An asparagine near the end of a helix sits at the centre of this site on a SinR-like protein from Enterobacterales, with charged side chains around it and a second helix alongside. The binder is a nanobody of 119 residues. Every structure here is computed, and each mutation's effect is inferred from how a prediction rates the interface, so nothing has been measured.

Target sequence: MARYIITYDLVNRKDYGPLIERIKKYRKWAHPLESVWIVMTDDSATKIRDDLKNCLDNDDKVLVMKTTQGASWSGLNNNVSEWIKNNPAS

Starting nanobody: QVQLVESGGGLVQAGGSLRLSCAASGSIVSTNGNGWYRQAPGKQRELVATIFTDGYTYYADSVKGRFTISRDNAKNTVYLQMNSLKPEDTAVYYCRHLYSNDDDAVFYWGQGTQVTVSS

Predicted structure:
């Protein structure tokens, strides 16, 4: 299982319920910032990107990147902080 | 070239059913996601249903419980079963396919099929 960061820019104010639902289908996920999620999965970055792209319009932007071990943060709520500590990259 | 062909639209009485089909032809080798959208006159195109690569489905609240999206990978075809149709479902229905590689992902749209639900 690898750890991925997901970030997006949504150009229009639209219902992104489908996007949020799709991300939450990953068993292990965190939502540290408004447009940033972290997931743990055996899926490839390309597969994650494709499934999320299906929830987006042509003008929207999405980036999926596998993370390495190191992480630092400030201002996150406690449950997200604990999630990151408990779900390190391998 | 890549072509998407919708079929199965038409005129139907309220309470009736229709089954839309969207077949991909030409040089589409794989698609990684399928969706149905609709657009009524004077309104913006809206999402109706999506089926993902793992078979998970999403529906707009207005159609949930009445519409079912499905896919036949052997035929390169996606379907929308529309039951308990209402006049509010009247629209042009579009299918959308995602074609992707590692560097990018591109949507292809069908030409649309008219669905008209009379009272």
């Amino acid at each position: 299982m690898a750890r991925y960061i997901i970030t997006y820019d949504l150009v229009n104010r639209k219902d992104y319920g489908p996007l949020i639902e799709r991300i939450k289908k990953y068993r292990k996920w965190a939502h540290p910032l408004e447009s940033v999620w972290i997931v743990m999965t055996d899926d490839s970055a390309t597969k994650i990107r494709d499934d999320l792209k299906n929830c987006l319009d042509n003008d929207d932007k999405v980036l999926v990147m596998k993370t390495t071990q190191g992480a630092s943060w400030s201002g996150l709520n406690n449950n997200v902080s604990e999630w990151i500590k408990n779900n390190p990259a391998s | 070239q890549v072509q998407l062909v919708e079929s199965g639209g038409g005129l139907v009485q309220a309470g009736g059913s229709l089954r839309l089909s969207c077949a991909a032809s030409g040089s589409i080798v794989s698609t990684n996601g399928n969706g149905w959208y609709r657009q009524a006159p004077g309104k913006q195109r809206e999402l109706v249903a999506t089926i993902f690569t793992d078979g998970y489905t999403y529906y707009a609240d207005s159609v949930k419980g009445r519409f079912t999206i499905s896919r036949d990978n052997a035929k390169n075809t996606v379907y929308l079963q529309m039951n308990s149709l209402k006049p509010e479902d009247t629209a042009v229905y579009y299918c959308r396919h995602l074609y992707s590689n590692d560097d990018d992902a591109v949507f292809y749209w069908g030409q649309g099929t008219q669905v008209t639900v009379s009272s």

Numbering runs sequentially along each chain and follows no antibody scheme. Mutations are always in the binder, and each variant is made from and compared with the incumbent, the best design so far.

## Variant 1: position 32

Q: What does N32→G do in CDR1?

A: Predicted binding is essentially unchanged. Glycine gives up the hydrogen bond and packing against target D50 but keeps the backbone hydrogen bond to target N54. The asparagine side chain appears dispensable, and the starting design remains the incumbent.

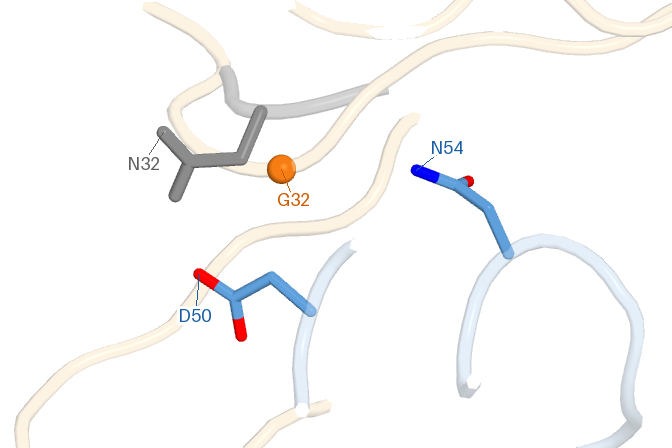
N32→G beside target D50 and N54, with the old side chain gray, the new one orange and target residues blue. The close-ups each come from a single predicted structure, whose polar contacts are dashed; the description keeps to bonds found in a majority of the models.

## Variant 2: position 53

Q: How does T53→S fare in CDR2?

A: It ties with the incumbent in silico and is not kept. Serine retains the backbone and side-chain hydrogen bonds to target D51 and loses the packing there, so threonine's methyl group seems to add little.

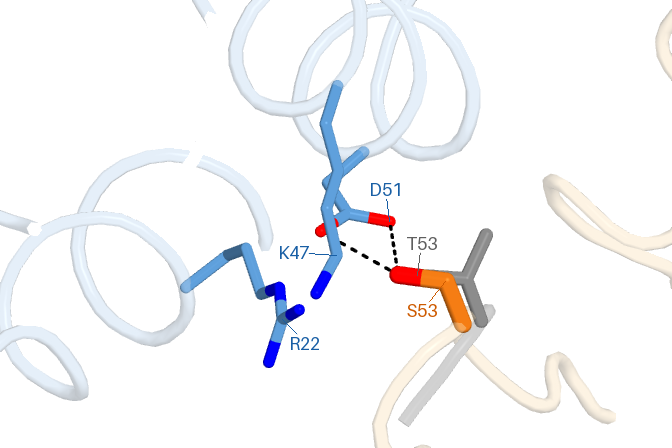
T53→S with target R22, K47 and D51.

## Variant 3: positions 102 and 105

Q: What follows from D102→G with A105→T in CDR3?

A: The modelled interaction holds level, and the incumbent stays. Position 102 loses its hydrogen bond to target T46 and takes over from binder N101 in bonding to target R49 through the backbone. T105 trades packing on target R49 for a hydrogen bond to target D50. Gains and losses may cancel.

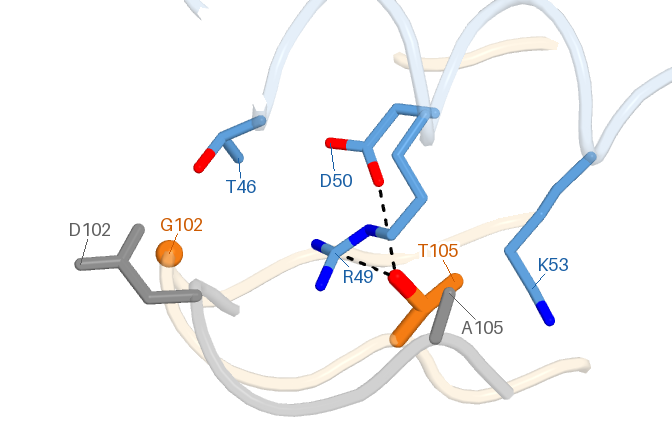
D102→G and A105→T with target T46, R49, D50 and K53.

## Variant 4: position 102

Q: What about D102→E alone?

A: Predicted binding is about the same, so nothing is carried forward. The longer acid exchanges the hydrogen bond to target T46 for a backbone bond to target R49. Again, the T46 contact looks optional.

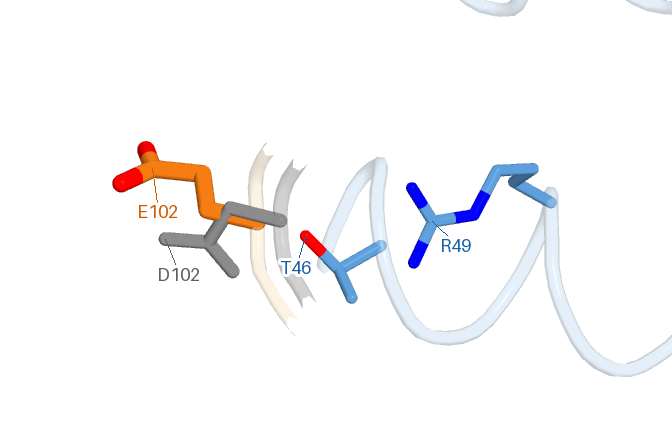
D102→E near target T46 and R49.

## Variant 5: position 104

Q: How does CDR3 respond to D104→P?

A: The variant underperforms in silico and is dropped. D104 only grazes target R49, yet with proline the complex cannot be placed reliably. Proline restricts the backbone and lacks an amide hydrogen, so it may disturb the loop's shape.

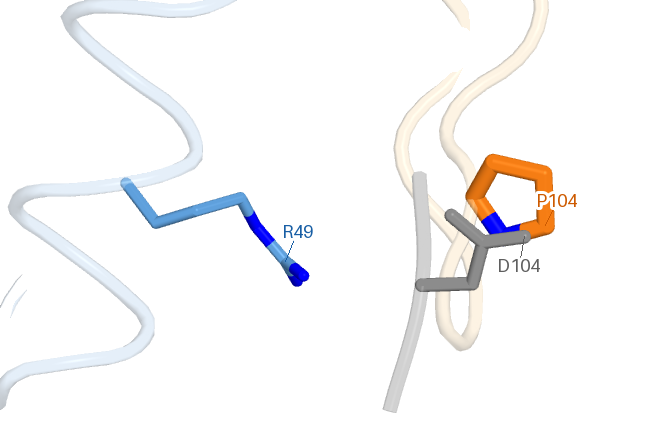
D104→P near target R49.

## Variant 6: positions 96 and 100

Q: What do R96→Y and S100→W do together in CDR3?

A: Predicted binding is weaker, and both are discarded. In the incumbent, R96 hydrogen-bonds to the backbone of target N54 and L56, and S100 to target D50. The variant has no dependable pose. Bulky rings may fit these polar contacts poorly, though either mutation could be responsible.

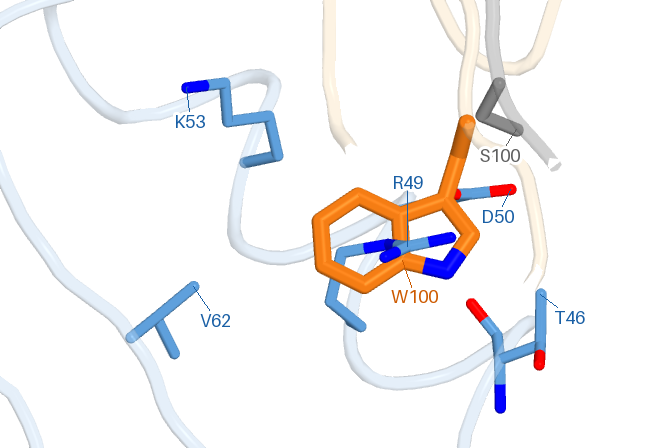
S100→W, laid onto the earlier design's pose, with target T46, R49, D50 and K53.

## Variant 7: positions 28 and 32

Q: What happens when I28→N joins N32→G in CDR1?

A: The pair outperforms the incumbent by a wide margin in silico and takes its place. Position 28 makes no consistent target contact before or after, and G32 again keeps only the backbone bond to target N54. Elsewhere, binder D54 gains a salt bridge to target K47, and binder S100 a hydrogen bond to target R49.

Since N32→G alone was neutral, the gain needs I28→N, by itself or in combination. An indirect effect on loop shape is plausible.

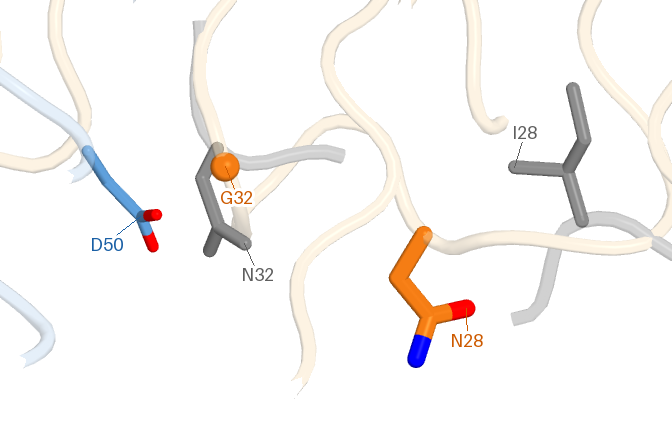
I28→N and N32→G with target D50.

## Variant 8: position 53

Q: What does T53→S do on the new incumbent?

A: It leaves the modelled interaction much as it was and is not adopted. In this background, threonine and serine both merely brush target K47 and D51, leaving little for the methyl group to change.

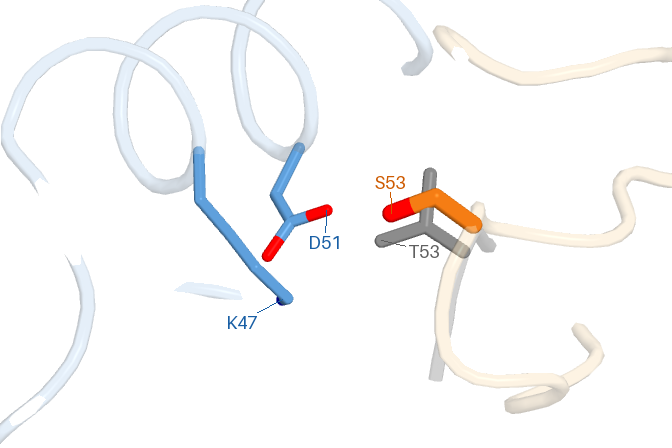
T53→S near target K47 and D51.

## Variant 9: positions 101 and 102

Q: How do N101→Q and D102→G fare in CDR3?

A: Predicted binding barely moves, and the incumbent stands. Position 101 loses its backbone bond to target R49 while binder D104 gains one, and position 102 lets go of target T46. Binder G32 also loses its bond to target N54, and binder D54 its bridge to target K47. Relief of a close approach between D54 and the like-charged target D51 may offset these losses.

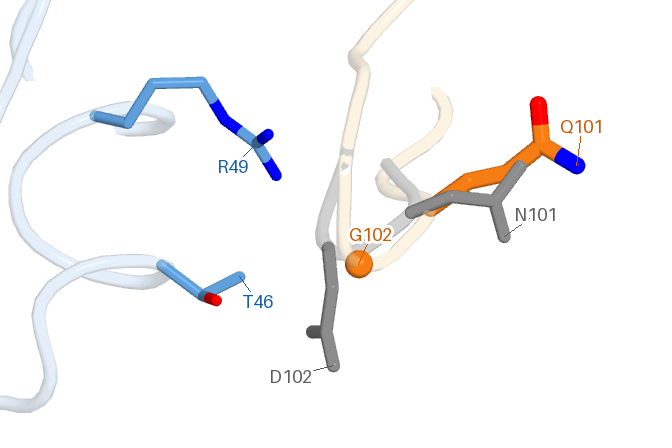
N101→Q and D102→G near target T46 and R49.

## Variant 10: positions 53 and 101

Q: What comes of pairing T53→S in CDR2 with N101→L in CDR3?

A: Predicted binding is stronger, and both mutations enter the incumbent. S53 stays at the fringe of the interface. L101 keeps the backbone bond to target R49, binder D104 adds another, and binder D102 releases target T46.

T53→S alone was neutral, which points to leucine or the combination. Leucine gains no packing on the target, so it may act through the loop's conformation.

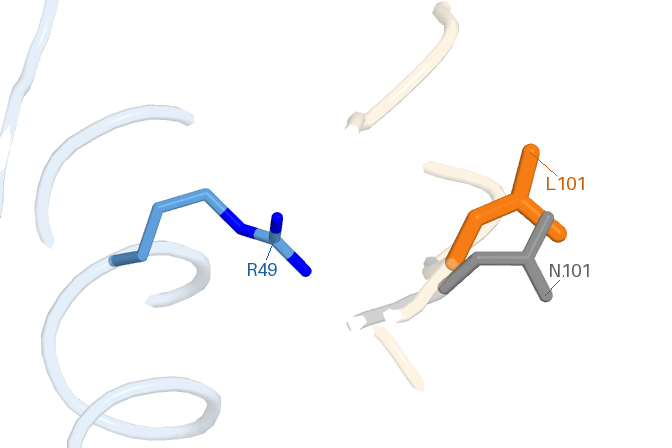
N101→L beside target R49.

## Variant 11: positions 54 and 104

Q: What is the effect of D54→E in CDR2 with D104→Y in CDR3?

A: The modelled interaction gets weaker, so the incumbent is retained. E54 preserves the salt bridges to target R22 and K47, while Y104 loses the backbone bond to target R49. That loss may matter, but the mutations are not separated, and new contacts from binder D102 and F107 do not rescue the pair.

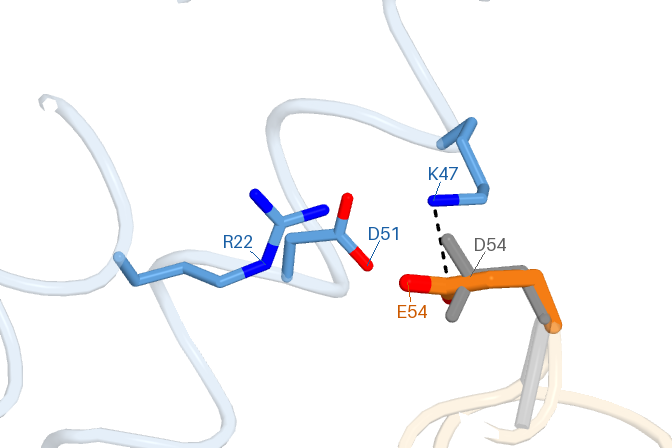
D54→E with target R22, K47 and D51.

## Variant 12: positions 32 and 101

Q: How do G32→Y in CDR1 and L101→N in CDR3 compare with the incumbent?

A: They underperform in silico and are set aside. Y32 loses the backbone bond to target N54 and hardly reaches target D50. N101 still bonds to target R49, but binder S100 and D104 no longer do. A looser hold on that arginine could explain the result, whichever mutation causes it.

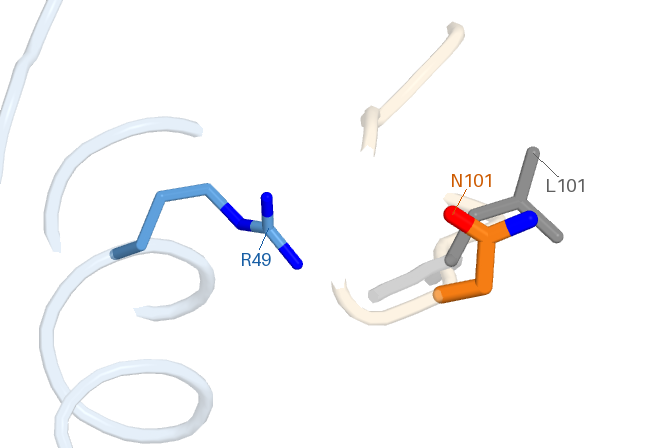
L101→N beside target R49.

## Variant 13: positions 56 and 98

Q: What do Y56→Q in CDR2 and L98→F in CDR3 bring?

A: Predicted binding is much weaker, and neither is kept. Y56 had packed against target R22 and K25, and L98 against target D50, K53 and N54. No trustworthy pose remains. Glutamine lacks a ring to lay against long side chains, and phenylalanine may crowd the helix; either could be at fault.

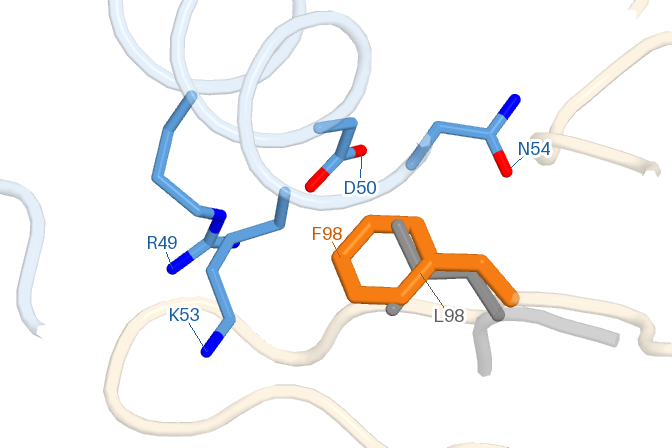
L98→F with target R49, D50, K53 and N54.

## Variant 14: positions 32 and 107

Q: What results from G32→N in CDR1 with F107→H in CDR3?

A: The modelled interaction gets far weaker, and the incumbent holds. The pose becomes uncertain. F107 had covered target K53, L56, D57 and N58, a job that may not suit the smaller, more polar histidine. Asparagine at 32 matched glycine earlier, but that was before I28→N, so it cannot be cleared.

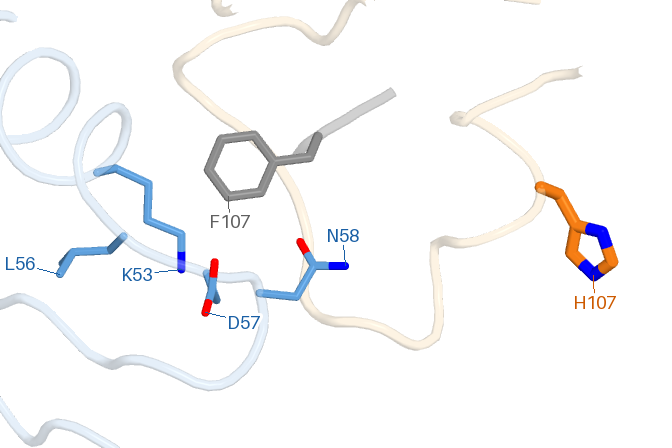
F107→H, laid onto the earlier design's pose, with target K53, L56, D57 and N58.

## Variant 15: positions 50 and 103

Q: How does T50→N in CDR2 fare with D103→K in CDR3?

A: The pair draws level in silico and is not retained. T50 scarcely meets target N54, whereas N50 hydrogen-bonds to its backbone, with no evident net benefit. Position 103 only skims target R49 with either charge.

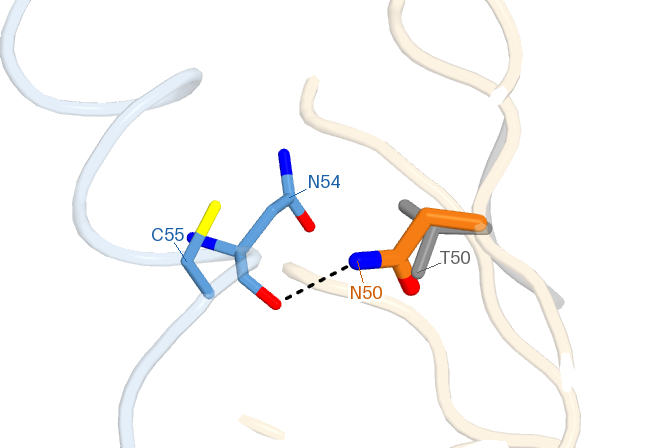
T50→N beside target N54 and C55.

## Variant 16: position 50

Q: What does T50→I do alone?

A: The modelled interaction gets stronger, and this becomes the incumbent. Where threonine made only glancing contact, isoleucine packs against target N54 and C55. A larger nonpolar side chain probably fills the space at the helix end, which appears more useful than the polar bond offered by asparagine.

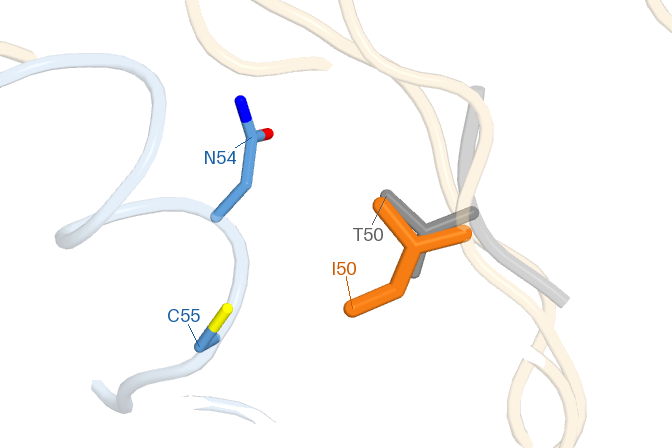
T50→I beside target N54 and C55.

## Variant 17: positions 54 and 98

Q: What follows from D54→N in CDR2 and L98→P in CDR3?

A: The variant underperforms badly in silico and is rejected. No reliable pose emerges. Asparagine removes the charge that paired with target R22 and K47, while proline replaces the leucine lying on target D50, K53 and N54 and constrains the loop. Their shares of the loss are unknown.

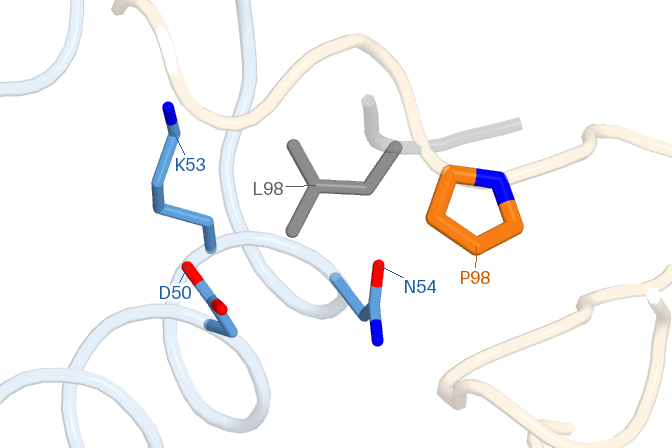
L98→P with target D50, K53 and N54.

## Variant 18: position 96

Q: How does R96→G fare by itself?

A: Predicted binding is far weaker, and arginine stays. R96 had hydrogen-bonded to the backbone of target N54 and L56 and formed a salt bridge with target D57. Glycine can do none of this, and the pose is no longer well defined. Arginine's reach and charge seem well matched to the carbonyls and acid where the helix ends.

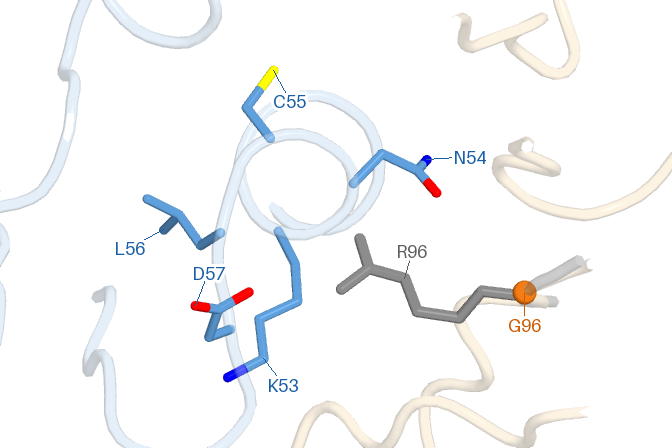
R96→G, laid onto the earlier design's pose, with target N54, C55, L56 and D57.

## Variant 19: positions 100 and 102

Q: What do S100→L and D102→S do in CDR3?

A: The modelled interaction gets weaker, and the incumbent is unchanged. L100 packs on target D50 but cannot make serine's hydrogen bonds to target R49 and D50. Position 102 loses only a faint touch, and binder D54 loses its bridge to target K47. Earlier tolerance at 102 makes leucine the likelier cause, though it is not tested alone.

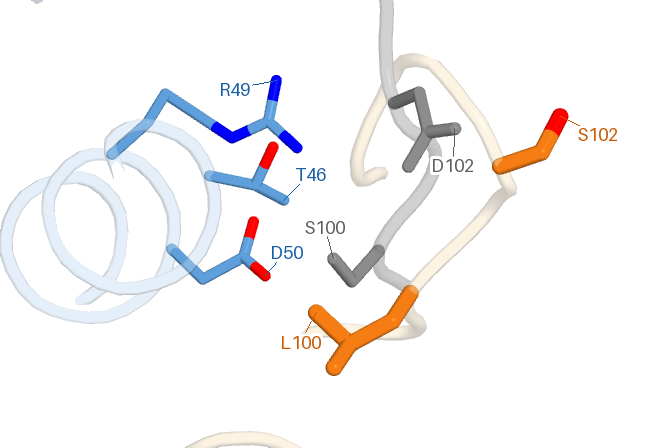
S100→L and D102→S with target T46, R49 and D50.

## What the target wants

The best design is variant 16, carrying I28→N, N32→G, T50→I, T53→S and N101→L. It far outperforms the start in silico, with a confidently predicted interface.

Final sequence: QVQLVESGGGLVQAGGSLRLSCAASGSNVSTGGNGWYRQAPGKQRELVAIIFSDGYTYYADSVKGRFTISRDNAKNTVYLQMNSLKPEDTAVYYCRHLYSLDDDAVFYWGQGTQVTVSS

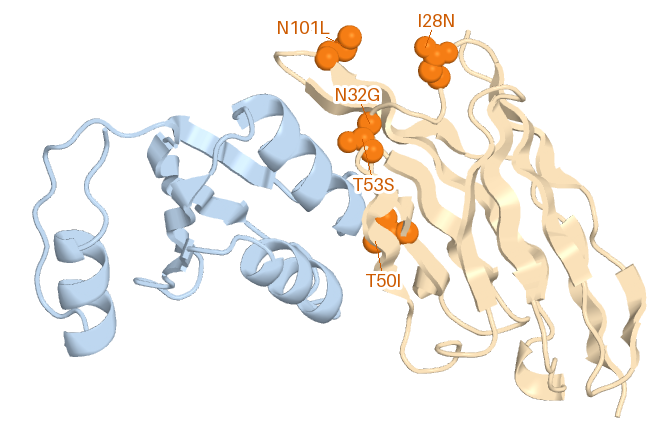
The final complex, with the target pale blue, the binder pale orange and side chains that differ from the start as orange spheres.

The predictions favor surrounding target N54 and the end of its helix. The clearest evidence is for arginine at binder 96, bonding to the backbone and to target D57, and isoleucine at binder 50, packing on target N54 and C55. Binder L98 and F107 add nonpolar cover, although they were changed only in pairs. Binder F52, never mutated, packs between the helices, and binder Y56 and Y58 lie against the helix bearing target E21.

At the charged edges, the favored design has an acid at binder 54 facing target R22 and K47, and a small hydroxyl at binder 100 for target R49 and D50. Binder L101 and D104 hold target R49 through their backbones. Asparagine at binder 28 with glycine at 32 is also favored, probably for indirect reasons.

Binder positions 53, 102 and 103 appear tolerant. The predictions argue against removing R96 or placing proline at 104 and, less certainly, against bulk at 100 or replacing Y56, L98 or F107.